Binder edits against a desulfoferrodoxin iron-binding protein

The target is a desulfoferrodoxin ferrous iron-binding domain-containing protein from Pseudomonadota.

Target sequence: MNRRHFISTATLGTAALALGSQAAQAGEENYQNVVFDAQNPGHWKAVESLHVPDTEVKDGKLHIHTPHPMSEAHYIVSHTVVLKDGKFLDRKTFNWKDKPASVHTLPEGYKGLVRVTSTCNLHDFWVKEINV

Starting binder sequence: GEEEEEEEEEIKFLKELYLFLFKLEKEIKKYVDDEEALRVLVEIYRNFGRIRILKKDIERFLRILRRHRKLQREYRKLRRYFRRLRRIIRRNQ

Predicted starting complex, target first:
Amino acid sequence: MNRRHFISTATLGTAALALGSQAAQAGEENYQNVVFDAQNPGHWKAVESLHVPDTEVKDGKLHIHTPHPMSEAHYIVSHTVVLKDGKFLDRKTFNWKDKPASVHTLPEGYKGLVRVTSTCNLHDFWVKEINV
Amino acid sequence: GEEEEEEEEEIKFLKELYLFLFKLEKEIKKYVDDEEALRVLVEIYRNFGRIRILKKDIERFLRILRRHRKLQREYRKLRRYFRRLRRIIRRNQ
């Protein structure tokens, strides 16, 4: 707990410096009401917990599960994984009969940002960011 | 406080209703295969964030389900959800 100032300050400072460019700011604003997350569920607030993907990293593998039912009319369509610097890693596309879960092998020794998307056919795109 | 607790209960209710709709989809497909019922259900899914439109769509859905003798348990349960939804709408006017 004595490292409080590093956690609260360093994380925010790094993001602020990386986002100082106009291009980084424009990217975030361009996705308002197109992409959602736990902090910004918009008009989907009541069902946010069913759309934000759960993630776990274990033994160099990223496990993703969207806790949402699957039906022919209404299902999770895909998961995508993007690493730092926008590097695409992997995508899993689901049939409505599938479980909305996927596993992705991270590059050996990978550290840094991982951005996960989960896409619903009726309720838009959802993002969760983690650091490994 | 009390306002945050009420919002949390409303969110919990709406989530329960959302999940119940998946059960309804399954039961409709299994017992009646009514295309109009499934089409209205899809509209309910689509408008779930728009509570006033949701009320109208669920009223329509109830009229459809009422005609199906094999779905009367589901109809009665949806009617209970609808009464709760109406109270939420009135409270938030």
């Amino acid at each position: 707990m004595n490292r409080r100032h590093f956690i609260s300050t360093a994380t925010l400072g790094t993001a602020a410096l990386a986002l100082g460019s106009q291009a980084a700011q424009a990217g975030e604003e361009n996705y308002q009401n197109v992409v959602f997350d736990a902090q910004n569920p918009g008009h989907w607030k009541a069902v946010e917990s069913l759309h934000v993907p759960d993630t776990e990293v274990k033994d160099g593998k990223l496990h993703i599960h969207t806790p949402h039912p699957m039906s022919e009319a209404h299902y999770i369509v895909s998961h995508t994984v993007v690493l730092k610097d926008g590097k695409f890693l992997d995508r899993k596309t689901f049939n409505w009969k599938d479980k909305p879960a996927s596993v992705h092998t991270l590059p050996e020794g990978y550290k840094g940002l991982v951005r996960v998307t989960s896409t619903c056919n009726l309720h838009d795109f959802w993002v969760k960011e983690i650091n490994v | 406080g009390e306002e945050e607790e009420e919002e949390e209960e409303e969110i919990k209710f709406l989530k329960e209703l959302y999940l119940f709709l998946f059960k309804l989809e399954k039961e409709i497909k299994k017992y009646v295969d009514d295309e109009e019922a499934l089409r209205v259900l899809v509209e309910i899914y689509r408008n779930f964030g728009r509570i006033r439109i949701l009320k109208k769509d669920i009223e329509r859905f109830l009229r459809i389900l009422r005609r199906h003798r094999k779905l009367q348990r589901e109809y009665r349960k949806l009617r209970r959800y609808f009464r709760r939804l109406r109270r939420i709408i009135r409270r938030n006017q």

All structures and binding outcomes here are computed predictions, not measurements.

1. The binder edits are I to L at position 11 and E to K at position 25. The variant comes out far behind the parent sequence, initially the starting binder, in the prediction. In the parent's first helix, I11 rests against target K45 and A46, and E25 hydrogen-bonds to target S71 and the A73 backbone. The variant cannot be placed reliably. Lysine cannot accept hydrogen bonds as glutamate does, which may matter, but either edit could be responsible.

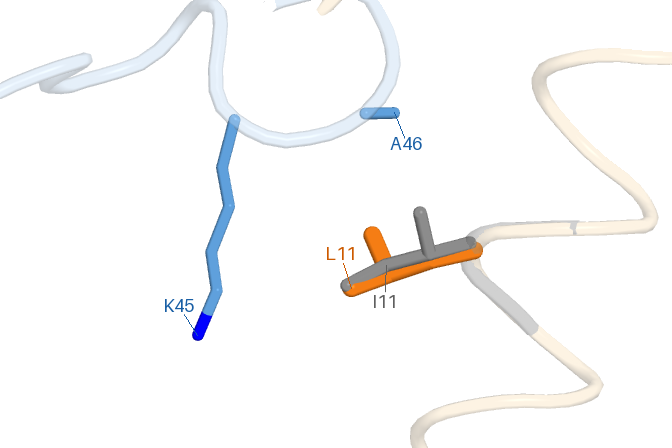
I to L at position 11, overlaid on the parent's pose, with the old side chain gray, the new one orange, and target K45 and A46 blue. These views use one predicted model apiece and draw its polar contacts as dashes; the discussion ignores those that don't recur across predictions.

2. With K to M at position 15 and F to T at position 22, computed binding goes down sharply. M15 keeps lysine's contact with target L50 but loses its hydrogen bond to S49. F22 lies across target H68, P69, S71 and H74, whereas T22 reaches only P69. Threonine is probably too small to cover this loop surface.

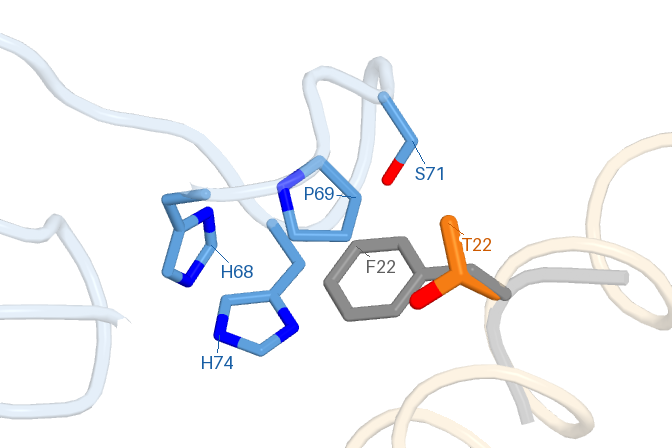
F to T at position 22, with target H68, P69, S71 and H74.

3. Combining L to N at position 14, K to S at position 29 and V to L at position 42 is expected to reduce affinity greatly. In the parent, L14 touches target A46, K29 forms a salt bridge with target E72, and V42 in the second helix grazes target A73. No dependable complex emerges, so losing a hydrophobic contact and a charge pair is only a plausible explanation.

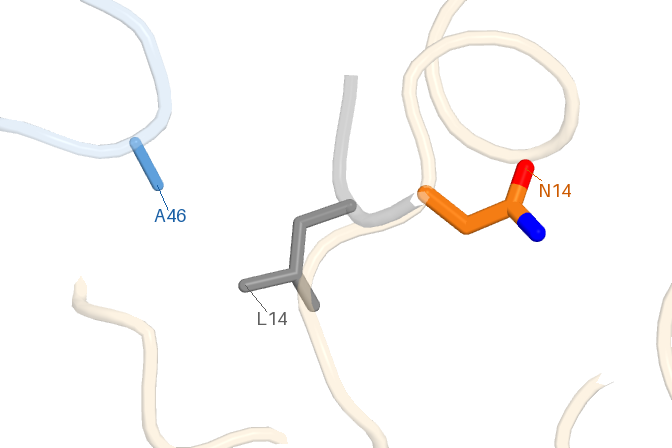
L to N at position 14, beside target A46.

4. The variant with I to N at position 11 and K to E at position 26 outperforms in silico and becomes the parent sequence. N11 keeps isoleucine's contact with target A46 and gives up the one with K45. Position 26 makes no lasting target contact with either side chain. A small polar residue may suit position 11, or the charge reversal may help indirectly, but the contacts do not explain the gain.

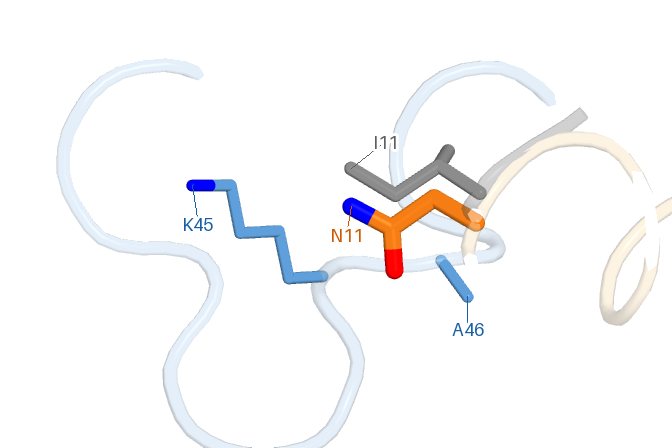
I to N at position 11, with target K45 and A46.

5. Y to M at position 18 and F to I at position 48 together come out ahead in the prediction, and both are carried forward. Y18 sits against target V47 and L50 and hydrogen-bonds to H51, H68, H74 and H123. M18 drops those bonds and touches V47, L50 and H74. In a binder loop, I48 adds target W44 and H123 to phenylalanine's contact with V47. The tyrosine's hydrogen bonds appear dispensable in this pairing, perhaps because flexible methionine and branched isoleucine fit the surface better.

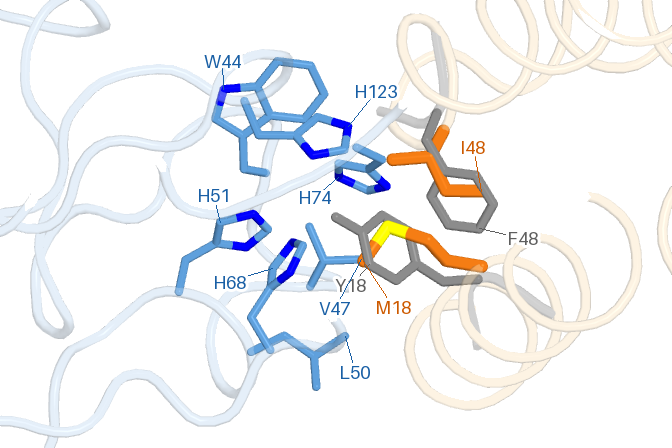
Y to M at position 18 and F to I at position 48, with target W44, V47, L50, H51, H68, H74 and H123.

6. E to F at position 7, F to Y at position 22 and E to L at position 25 send computed binding far down. The variant has no trustworthy placement. Its hydrophobic replacements could not reproduce E7's salt bridge to target K45 or E25's hydrogen bonds to target S71 and A73, though the added hydroxyl at position 22 may also contribute.

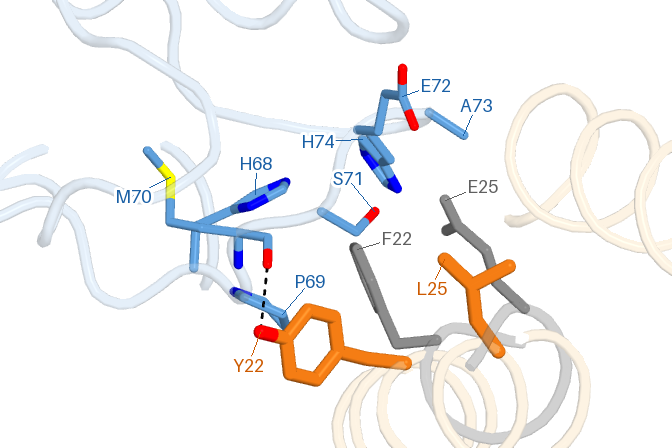
F to Y at position 22 and E to L at position 25, along target residues H68 to H74.

7. Pairing L to F at position 19 with F to Y at position 22 gives a variant that underperforms heavily in silico. F19 meets target L50 and P69 just as leucine does. Y22 stays on the loop that phenylalanine covers and adds hydrogen bonds to target H68 and H74. Elsewhere, binder E7 and Y45 gain packing with target K45 and A73, respectively. Crowding, or the cost of burying a hydroxyl, may outweigh these extra contacts.

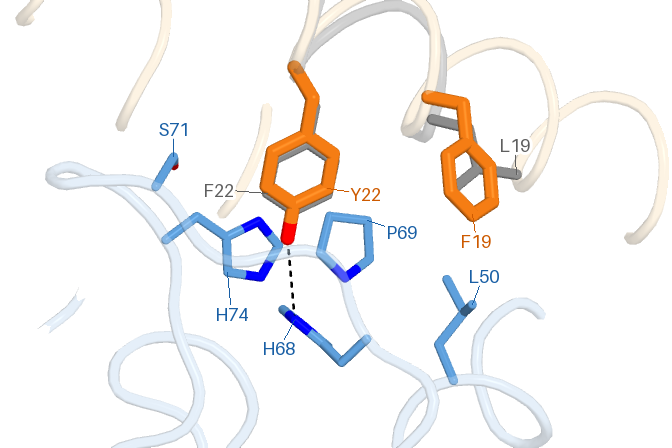
F to Y at position 22 and L to F at position 19, with target L50, H68, P69, S71 and H74.

8. D to G at position 33 and D to S at position 57 leave computed binding about level, and the parent sequence stays. These positions lie in a binder loop and the third helix, and neither engages the target consistently before or after the edit.

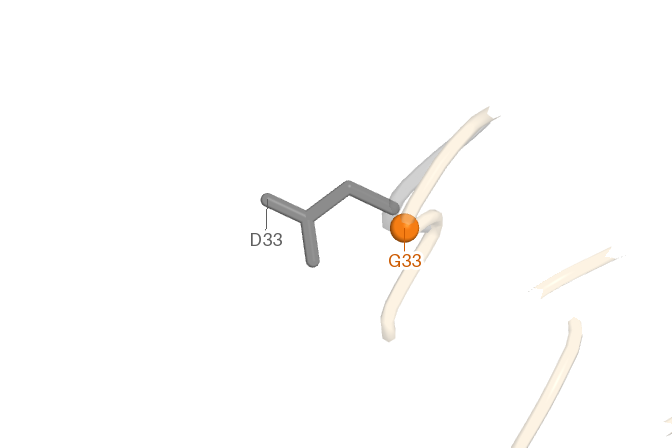
D to G at position 33, with no target residue near enough to draw.

9. With M to H at position 18 and Y to F at position 45, the variant falls far behind in the prediction. H18 keeps methionine's contacts with target V47, L50 and H74 and adds H123. F45, like tyrosine, lies against target H74 and L122 and makes a backbone hydrogen bond to H123. The contacts show no clear cause. Polar histidine may be poorly suited to burial beside V47 and L50, or the smaller side chain at position 45 may fit less well.

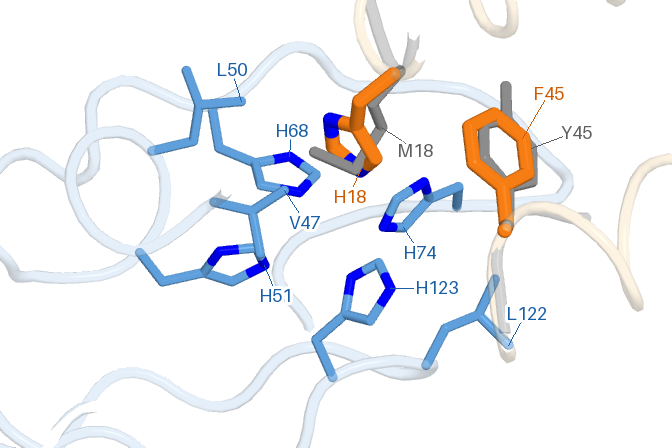
M to H at position 18 and Y to F at position 45, among target V47, L50, H51, H68, H74, L122 and H123.

10. N to F at position 11 and V to W at position 42 are expected to reduce affinity substantially. In the parent, N11 touches target A46, and V42 only brushes target A73 and L122. Large rings may not fit at one or both sites, although the variant's position on the target is too uncertain to show this.

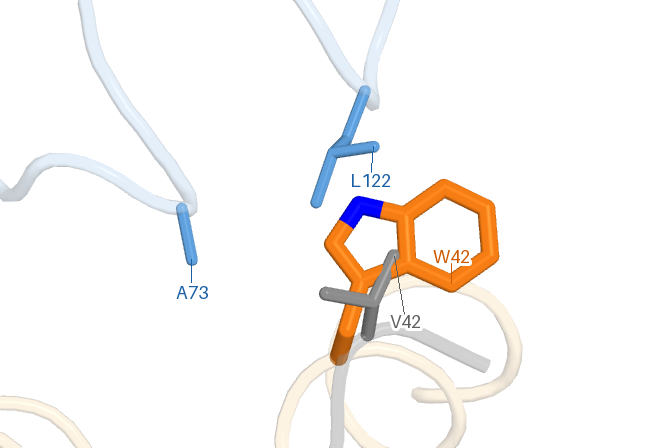
V to W at position 42, near target A73 and L122.

11. The edits are N to Y at position 11, Y to N at position 45 and R to Q at position 46. Computed binding goes down steeply, and no reliable bound arrangement is found. Asparagine lacks the ring that Y45 sets against target H74 and L122, while Y11 again puts bulk at the position facing target A46. Either seems a likelier cause than replacing R46, which only skims target W44, L122 and H123.

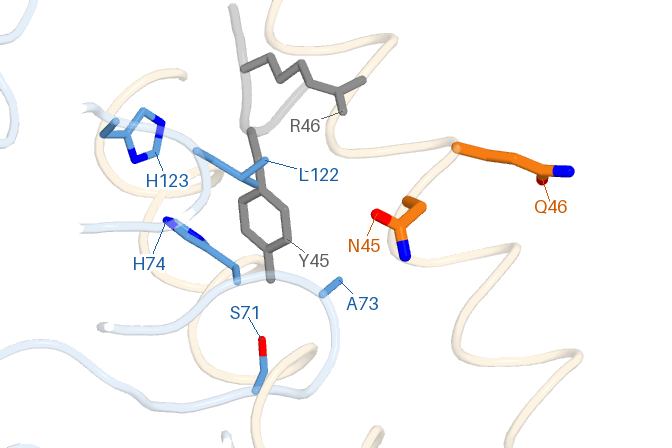
Y to N at position 45 and R to Q at position 46, overlaid on the parent's pose, with target S71, A73, H74, L122 and H123.

12. A variant carrying N to S at position 11 and G to S at position 49 underperforms in silico. S11 preserves the contact with target A46. Where binder G49 lightly touches target H43 and W44, serine hydrogen-bonds to the H43 backbone and rests against W44. Neighbouring binder I48 loses target H123, however, suggesting that the loop shifts at some cost.

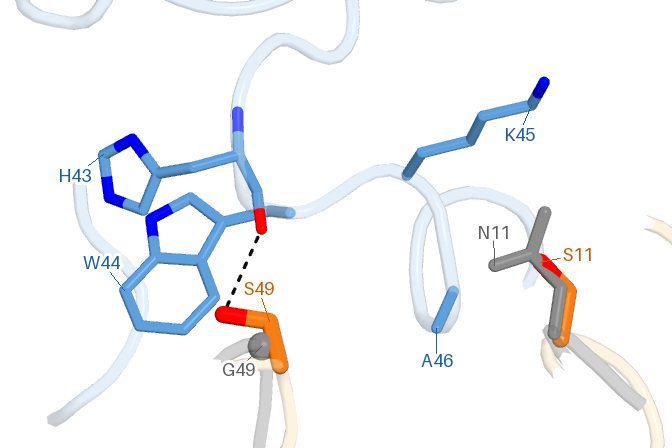
G to S at position 49 and N to S at position 11, with target H43, W44, K45 and A46.

13. K to G at position 15, F to M at position 22 and K to Y at position 29 put the variant far behind in the prediction. G15 loses target S49 and L50, only grazes A46, and may loosen the helix. M22 keeps target H68, P69 and H74 but not S71, and Y29 replaces the salt bridge to target E72 with simple packing. Binder N11 gains target K45, while E25 loses its packing against target A73. Several losses along the first helix probably add up.

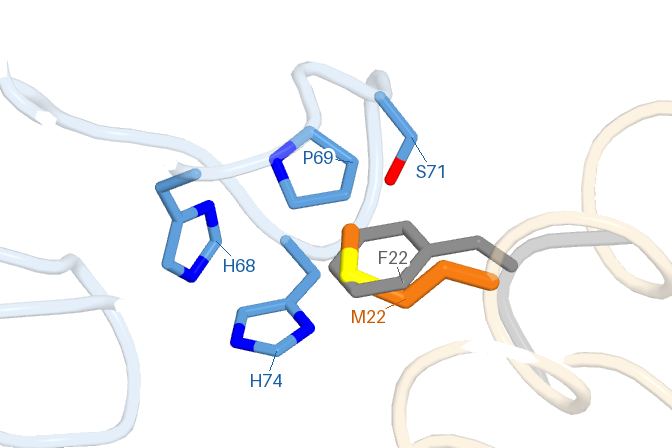
F to M at position 22, with target H68, P69, S71 and H74.

14. Combining Y to W at position 45, F to L at position 61 and E to F at position 74 is expected to enhance affinity, and all three enter the parent sequence. W45 retains tyrosine's contacts with target H74 and L122 and the backbone hydrogen bond to H123. Binder M18 now also reaches target H51, H68 and H123, though E25 loses its packing against target A73. The larger ring may help seat the binder on the histidines. Binder positions 61 and 74, in the third and fourth helices, have no persistent target contact but could act through the fold.

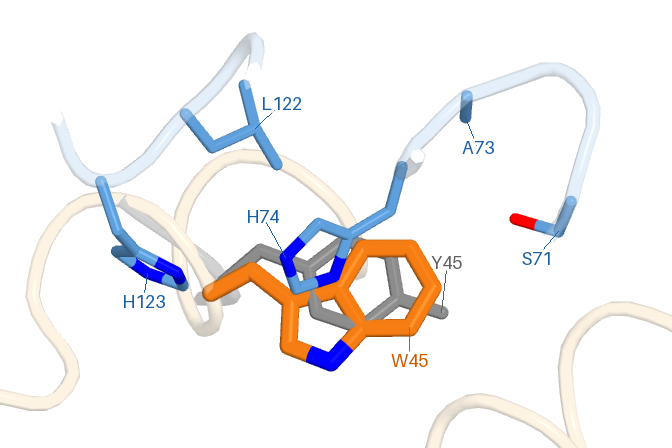
Y to W at position 45, with target S71, A73, H74, L122 and H123.

15. With V to G at position 42 and R to F at position 46, computed binding goes down by a wide margin. The parent's V42 now rests against target L122, a contact that glycine loses. F46 stays as marginal as arginine near target W44, L122 and H123. Binder M18 also loses target H51, and I48 loses target H123, so a disturbance of the second helix may spread across the interface.

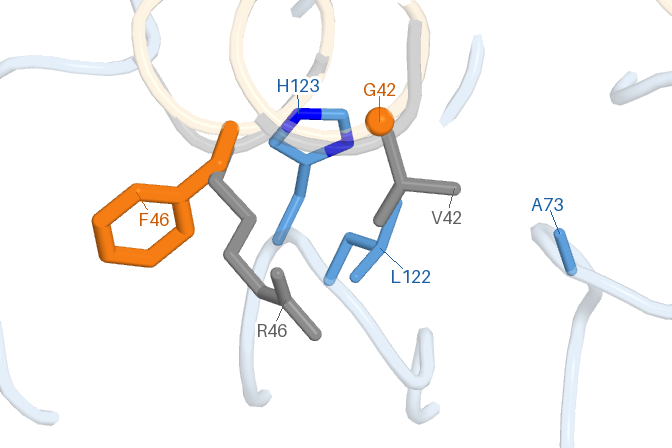
R to F at position 46 and V to G at position 42, with target A73, L122 and H123.

16. E to K at position 7 and K to R at position 15 perform about the same as the parent in silico and are not kept. K7 loses the salt bridge to target K45. R15 trades lysine's hydrogen bond to target S49 and packing against L50 for glancing contacts with that region. Both original interactions therefore seem dispensable, at least in this combination.

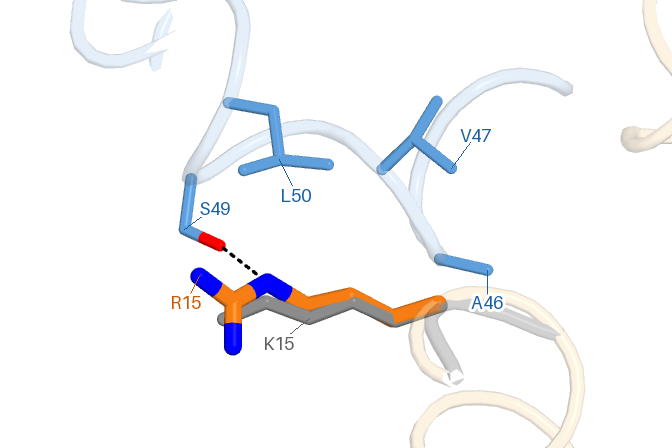
K to R at position 15, with target A46, V47, S49 and L50.

17. The variant with L to I at position 14 and F to I at position 22 underperforms severely in silico, and its binding mode is unresolved. In the parent, L14 meets target A46, and F22 covers target H68, P69, S71 and H74. Isoleucine is also hydrophobic, but it branches near the backbone and has no flat ring, so shape probably matters here.

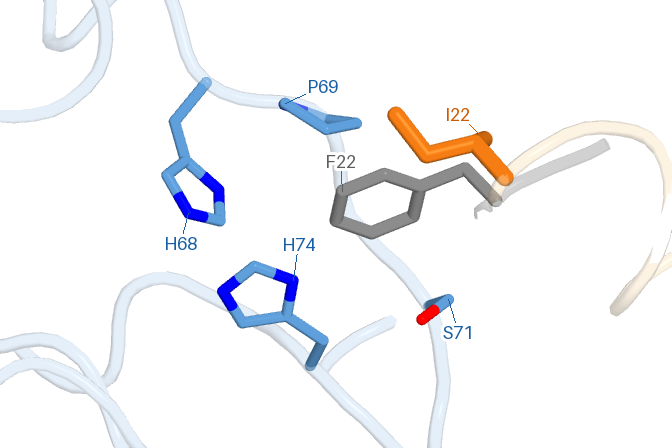
F to I at position 22, with target H68, P69, S71 and H74.

The best design is variant 14, which comes out far ahead of the starting binder in the prediction and has a confidently modelled interface. It carries N11, M18, E26, W45, I48, L61 and F74, accumulated from variants 4, 5 and 14.

Final binder sequence: GEEEEEEEEENKFLKELMLFLFKLEEEIKKYVDDEEALRVLVEIWRNIGRIRILKKDIERLLRILRRHRKLQRFYRKLRRYFRRLRRIIRRNQ

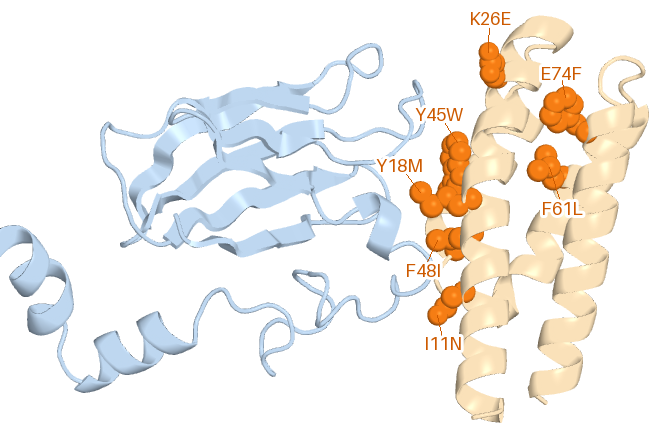
The final complex, with the target pale blue, the binder pale orange, and side chains that differ from the start as orange spheres.

The predictions favor a hydrophobic centre fitted against the target's histidines and nearby nonpolar residues. Because every variant combines edits, each single-position preference is an inference. On the first helix, flexible M18 spans target V47, L50, H51, H68, H74 and H123, L19 meets target L50 and P69, and F22 covers the loop from target H68 to H74. A large aromatic residue at position 45, tryptophan in the best design, lies against target H74 and L122. Branched aliphatic residues flank it, with V42 at target L122 and I48 at target W44, V47 and H123.

Around this centre, the predictions favor N11 and L14 beside target A46, a hydrogen-bonding E25 for target S71 and A73, and a positive K29 opposite target E72. Positions 7 and 15 appear to tolerate other charged residues. The predictions argue against large rings at position 11, histidine at 18, glycine or added bulk at 42, and especially replacing F22, since every variant that does so falls far behind. Extra hydrogen bonds alone are a poor guide to computed binding at this site.